Target, a Streptomyces HicB family antitoxin from a type II toxin-antitoxin system: MKGEVTENNIYHAIATREDAHWVVAINDLPEGLVGVTQGRTWSEARKMAADVVALLLEIPEESFEVVMRPSDPEMADAIITAEKAKEEAELANKAAVEAMAAAARTLTRKATVRDAGSMLGVSHQYIAKLAPRGS

Starting design, an 86-residue minibinder: SKKKKYLLKLLLGNLQQVASGDGDLYKDIVEEIKKTDDAKEAIEELEKKGKPLSPSQALFIAALISIKKNFKPSEEEIQDVFKEVQ

Co-folded model of the target and the binder:
Amino acid sequence: MKGEVTENNIYHAIATREDAHWVVAINDLPEGLVGVTQGRTWSEARKMAADVVALLLEIPEESFEVVMRPSDPEMADAIITAEKAKEEAELANKAAVEAMAAAARTLTRKATVRDAGSMLGVSHQYIAKLAPRGS
Amino acid sequence: SKKKKYLLKLLLGNLQQVASGDGDLYKDIVEEIKKTDDAKEAIEELEKKGKPLSPSQALFIAALISIKKNFKPSEEEIQDVFKEVQ
Repeated sequence: MKGEVTENNIYHAIATREDAHWVVAINDLPEGLVGVTQGRTWSEARKMAADVVALLLEIPEESFEVVMRPSDPEMADAIITAEKAKEEAELANKAAVEAMAAAARTLTRKATVRDAGSMLGVSHQYIAKLAPRGS
Repeated sequence: SKKKKYLLKLLLGNLQQVASGDGDLYKDIVEEIKKTDDAKEAIEELEKKGKPLSPSQALFIAALISIKKNFKPSEEEIQDVFKEVQ
């Protein structure tokens, strides 16, 4: 499978910085089609890449996504590292919210909402939100 | 169709930008694209004229050849778009 899109219609693209422009090579196109464009900004270059895909394949712009990466490996590695760190932070935050909700439910079975808030360092309104029926 | 003309305008305009204002290179590329359906051949002929092509310029040439092969615009249509982009 040469990167042909299945359900989400994702087309990968590589952007190279050349002087004042990003030149974009579009991957995952059907055989025999070559998609290239450029833009002055990252956002413009991605938009132009999406326009080219829509025109070449005669599909609506909303039916697919262009996922663009820089060709420069230092830039690509920096983006990957930042994205991984962001994902890890999001997972940790979700786990903390879930742990806080479980604590609020446990504490309010044996203490007032006011006391549970003080014990956990949050407002009693937040405790009530996390444990709305004394759950 | 009108979609093919728009794609040509887009690619030729983008090529003009990456050619950095070298009007002779741009004109030579348009002429080679009219002569052949083979991107490698077009690139080789341009390099014979003493103008080394950047990787990006070669990619745009390949994209223009792909449009020509798949959508078959006439030479007049190509020339008209070339004039409009200038």

The site combined a target strand (G35 to Q38) and the loop before it (G32 to V34) with strand residues E18 and V23, a hydrophobic helical face (M48, L55, L56) and nearby E58. Binder helix 1 lay against the helical face and reached Q38, while helix 4 covered the strands and loop. All structures and binding changes described here were computed rather than measured. Each variant mutated the reference, meaning the best binder design so far.

## Variant 1

N14Y replaced a helix 1 asparagine hydrogen-bonded to target T37 and Q38, and F71Y added a hydroxyl to a helix 4 ring touching target L56. The calculation disfavored the pair. No reliable binding mode emerged. Lost hydrogen bonds or a hydroxyl in hydrophobic surroundings could each have been responsible.

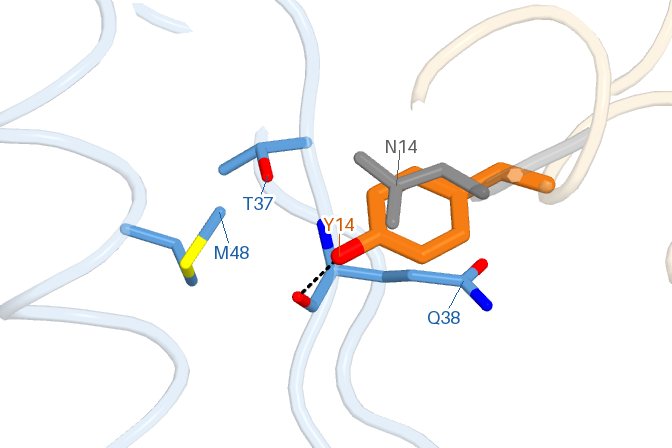
N14Y beside target T37, Q38 and M48, with the old side chain gray, the new one orange and target residues blue. Each close-up shows one of several predicted models, with close polar atoms joined by dashes; the text counts only contacts that most of the models share.

## Variant 2

K3R changed a helix 1 lysine lying against target E58, and K83E reversed a helix 5 charge with no lasting target contact. The calculation was indifferent, and the reference stayed. Binder R3 formed a salt bridge with target E58 and reached L55, but solvent probably weakened that ion pair.

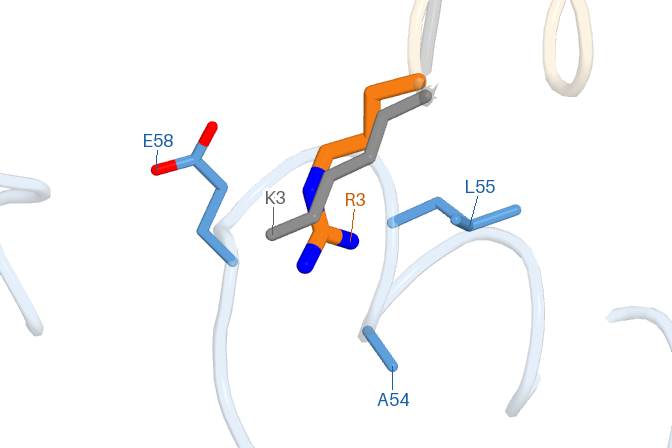
K3R with target A54, L55 and E58.

## Variant 3

F60S and A62W both fell in helix 4, where F60 had covered target V23, V36, T37 and Q38, and A62 had grazed target V34. This variant was strongly disfavored and could not be placed with confidence. Removing a broadly packed ring seemed the likeliest cause, though the bulky tryptophan may also have interfered.

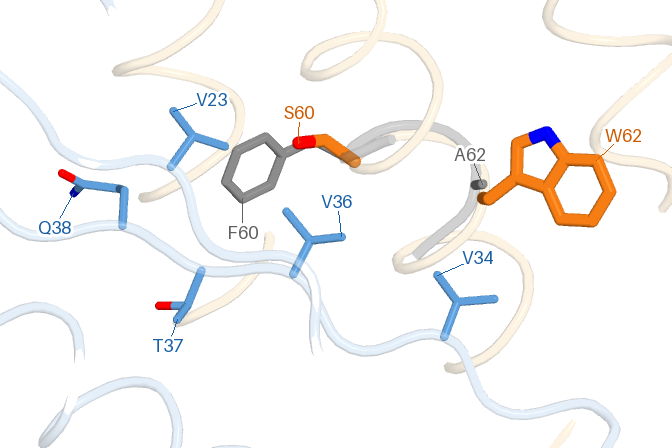
F60S and A62W with target V23, V34, V36, T37 and Q38.

## Variant 4

L59D and F71G replaced helix 4 side chains that had rested on target V36 and L56, respectively. The combination was disfavored by the calculation, leaving no dependable complex to inspect. A carboxylate beside valine and a glycine in place of a ring probably both sacrificed hydrophobic packing.

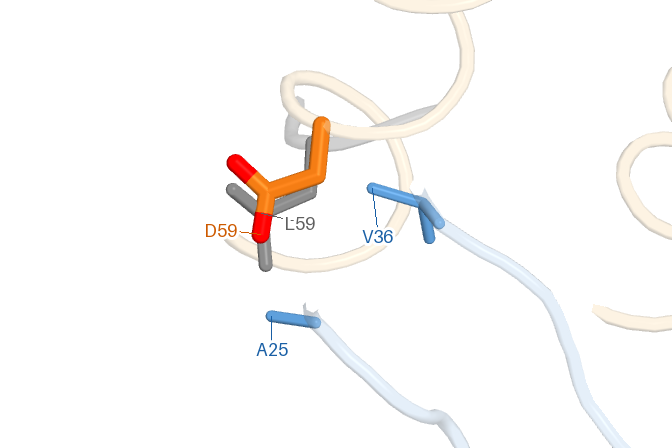
L59D with target A25 and V36.

## Variant 5

Y6K and L10F altered helix 1 residues touching target L55 and M48, respectively. A63Q lengthened a helix 4 residue facing target V34 and V36. The calculation favored the set, which became the reference.

Binder K6 still touched target L55, while F10 spread across target M48, D51, V52 and L55. Binder Q63 kept alanine's contacts and added a hydrogen bond to the target V36 backbone. Elsewhere, binder Q17 and V18 reached target Q38, although binder F60 lost target V23, F71 lost target L56, and S66 lost its bond to the target V34 backbone. Fuller coverage of the helical face and the new backbone bond were plausible gains, but their effects could not be separated.

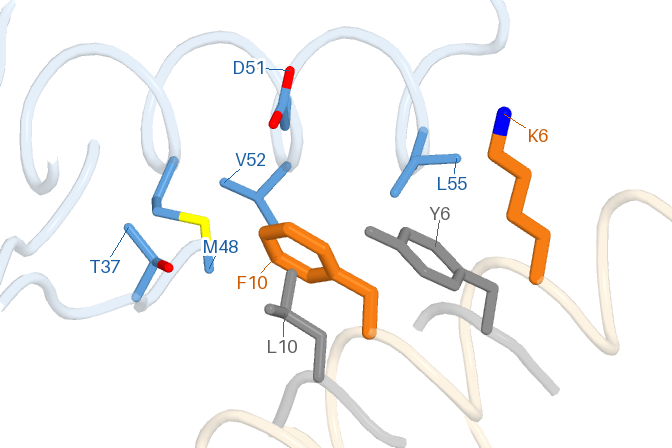
L10F and Y6K with target T37, M48, D51, V52 and L55.

## Variant 6

L7R put a charge where helix 1 had met target L55 and L56, and L59M changed the helix 4 leucine on target V36. The result was disfavored. Binder R7 kept target L55 and formed a salt bridge with E58 but left L56, while binder M59 touched target A25 and V36. Among other shifts, target Q38 took a hydrogen bond from binder Q17 instead of N14. The ion pair may have been poor compensation for leucine's hydrophobic fit.

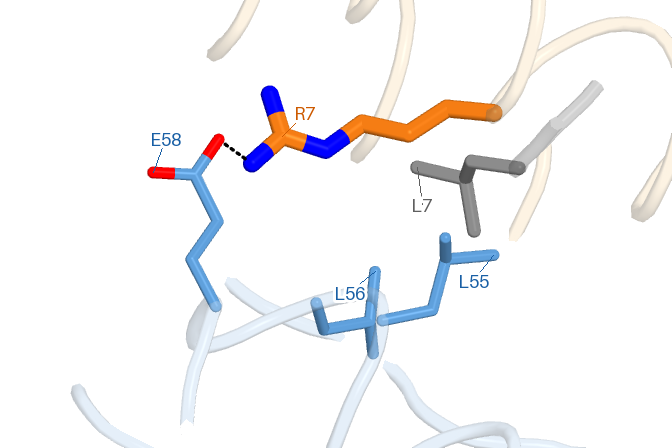
L7R with target L55, L56 and E58.

## Variant 7

V18I enlarged a helix 1 residue touching target Q38. It came with K4N in helix 1 and A62E in helix 4, both at positions without persistent target contact. Favored by the calculation, all three were carried forward.

Binder I18 reached target H21 as well as Q38, E62 only brushed target V34, and N4 stayed clear. Binder S66 regained its bond to the target V34 backbone, and F71 met target L33. Isoleucine's extra carbon may have filled space beside the strands, though it was not tested alone.

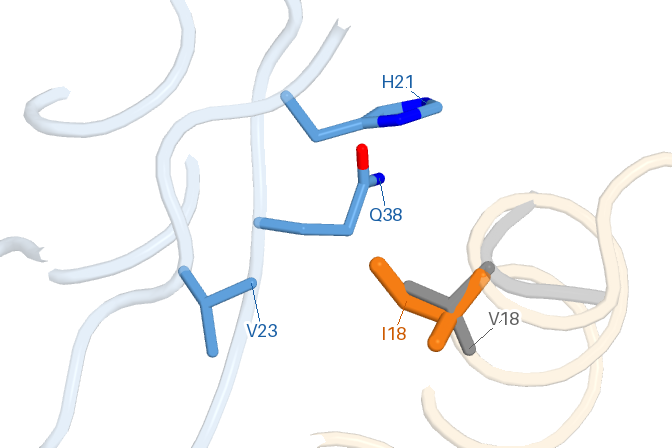
V18I with target H21, V23 and Q38.

## Variant 8

I18L, F60I and S66F were combined. Binder I18 had touched target H21 and Q38, F60 had spanned target V36 to Q38, and S66 had hydrogen-bonded to the target backbone at G32 and V34. The calculation disfavored this set.

Binder L18 kept both partners, but I60 held only target V36, and F66 lay on target G32 and L33 without serine's bonds. Binder Q63 and N70 also lost their bonds to the target backbone. Reduced strand coverage and weaker hydrogen bonding probably shared the blame.

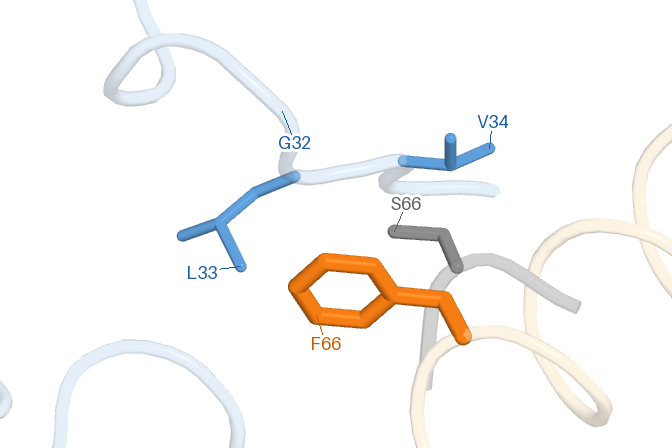
S66F with target G32, L33 and V34.

## Variant 9

D38T changed a binder loop residue with no stable target contact. S56A removed the hydroxyl from a helix 4 serine that had hydrogen-bonded to target E18 and touched V23. The pair was favored and became the reference. Binder A56 still touched target V23 and bonded to E18 through its own backbone, so the hydroxyl appeared dispensable. These similar contacts did not explain the gain, though alanine's preference for helices might have contributed.

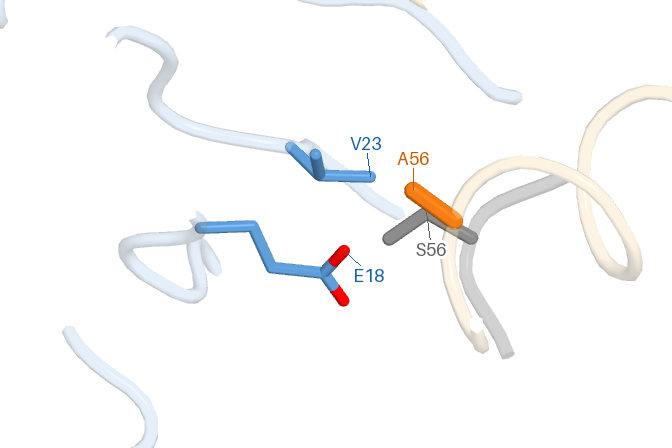
S56A with target E18 and V23.

## Variant 10

Y26F altered a helix 2 residue outside the interface, and I67V shortened a helix 4 residue in marginal contact with target L56. The calculation favored the variant, and both mutations were kept. Binder F26 remained out of contact and V67 remained marginal. Binder Q63 gained target G35 but lost a backbone bond at V34, and binder F71 left target L33. The contacts offered no clear reason for the improvement.

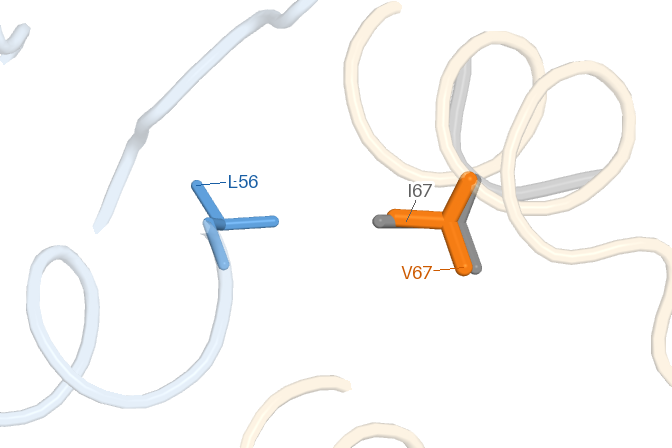
I67V with target L56.

## Variant 11

A56R, L59M and Q63E ran along helix 4. Binder A56 had contacted target E18 and V23, L59 had touched target V36, and Q63 had lain along target V34 to V36, bonding to the V36 backbone. The variant was neither favored nor disfavored, and was not kept.

Binder R56 formed a salt bridge with target E18, M59 added target A25, and E63 reproduced glutamine's contacts. Binder I18 lost target H21, and S66 lost its bond to target G32. Gains and losses may have balanced, with the similar shapes of glutamate and glutamine preserving the fit.

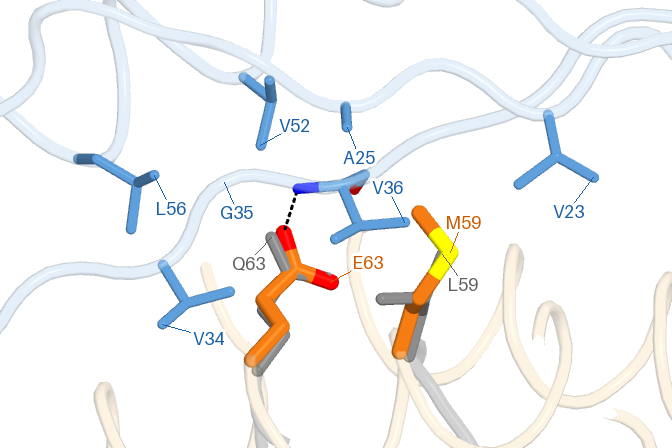
Q63E and L59M with target V23, A25, V34, G35, V36, V52 and L56.

## Variant 12

K3R changed a lysine by now salt-bridged to target E58, and S54T a loop residue skimming target E18. N70V replaced a helix 4 asparagine that had touched target L33 and bonded to the G32 backbone. The calculation showed no real preference, so the reference stood.

Binder R3 kept the salt bridge and added a bond to the target L56 backbone. Binder V70 stayed on target L33, joined by binder S66 and F71, but the hydrogen bonds to target G32 disappeared. The added contacts may have offset that loss.

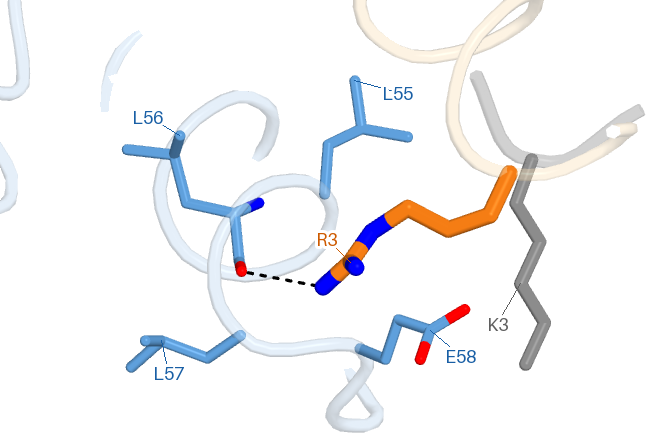
K3R with target L55, L56, L57 and E58.

## Variant 13

L7Y and L59F put rings in place of leucines, the first on target L55 and L56 and the second on V36. Q63M replaced the glutamine bonded to the target V36 backbone. The calculation disfavored this combination heavily and gave no trustworthy placement. Crowding by the rings and loss of the polar group at binder position 63 were both possible causes.

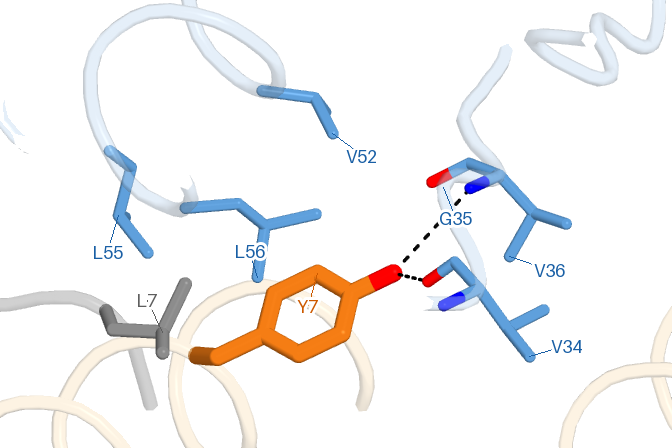
L7Y with target V34, G35, V36, V52, L55 and L56.

## Variant 14

L7F and L59V changed the same leucines, on target L55 and L56 and on V36, while F71M replaced the helix 4 ring seen earlier against target L56 or L33. The set was disfavored by a wide margin. Its binding geometry was too uncertain to read. Together with variant 13, it suggested that binder position 7 had little room for a ring, although position 59 had changed both times too.

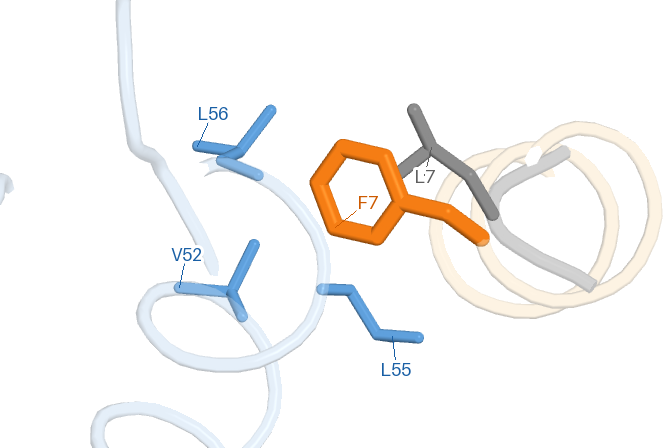
L7F, overlaid on the reference pose, with target V52, L55 and L56.

## Variant 15

K3R and N70V again replaced the binder's partners for target E58 and for G32 and L33, this time with K72G at a loop position lacking regular target contact. The calculation rated the variant about level with the reference, which was retained. Contacts shifted as in variant 12, and binder G72 stayed off the target. The repeat suggested that the bonds to target G32 were replaceable.

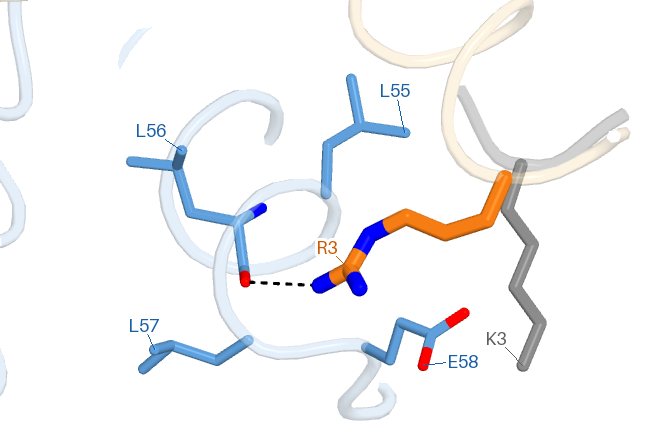
K3R beside target L55, L56, L57 and E58.

## Variant 16

N14L removed the amide bonded to target T37 and Q38, E62D shortened a residue just reaching target V34, and Q63K replaced the glutamine along target V34 to V36. This variant was sharply disfavored, with no convincing complex. Leucine cannot make asparagine's side-chain hydrogen bonds, and lysine may have brought a poorly satisfied charge against the strand. Either could have explained the drop.

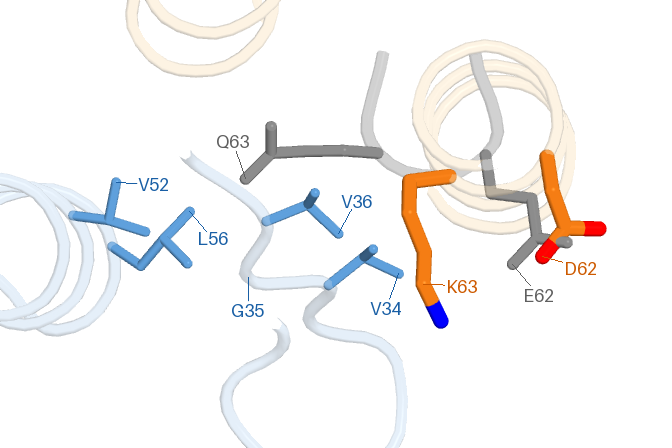
Q63K and E62D with target V34, G35, V36, V52 and L56.

## Final design

The best design overall was variant 10: SKKNKKLLKFLLGNLQQIASGDGDLFKDIVEEIKKTDTAKEAIEELEKKGKPLSPAQALFIEQLISVKKNFKPSEEEIQDVFKEVQ

It carried K4N, Y6K, L10F, V18I, Y26F, D38T, S56A, A62E, A63Q and I67V. The calculation strongly favored it over the start, and its interface was predicted with confidence.

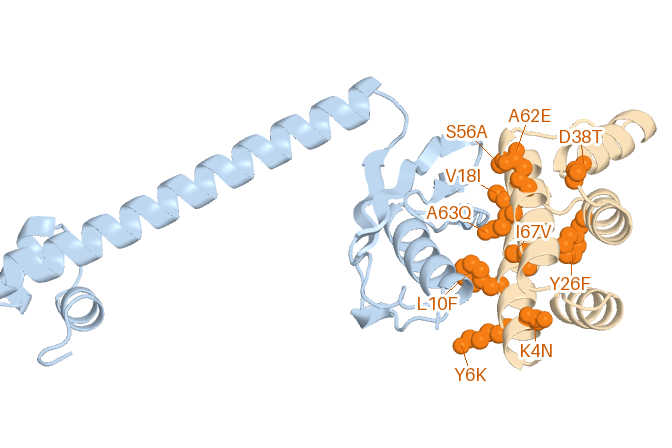
The final complex, with the target pale blue, the binder pale orange and side chains differing from the start as orange spheres.

## What the target wanted

On the target's helical face, the predictions favored hydrophobic coverage from helix 1: phenylalanine at binder position 10 across target M48, D51, V52 and L55, and leucine at position 7 on target L55 and L56. Binder F71 also met target L56 in the final model.

Along the strands and loop, they favored hydrogen bonds flanked by nonpolar packing. Binder N14 bonded to target T37 and Q38, binder Q63 to the target V36 backbone, and binder S66 to the target loop backbone. Around these, binder I18, A56, L59 and F60 supplied the packing. Methionine at binder position 59, glutamate at 63 and valine at 70 were tolerated in some combinations, while variants that added salt bridges to target E18 or E58 brought no predicted gain.

The predictions argued against combinations with a ring or charge at binder position 7, a hydrophobic or aromatic residue at 14 or 66, a smaller side chain at 60, or methionine or lysine at 63. The same held for aspartate, valine or phenylalanine at 59 and every replacement tried at 71. Because mutations always came in groups, each single-position preference remained an inference.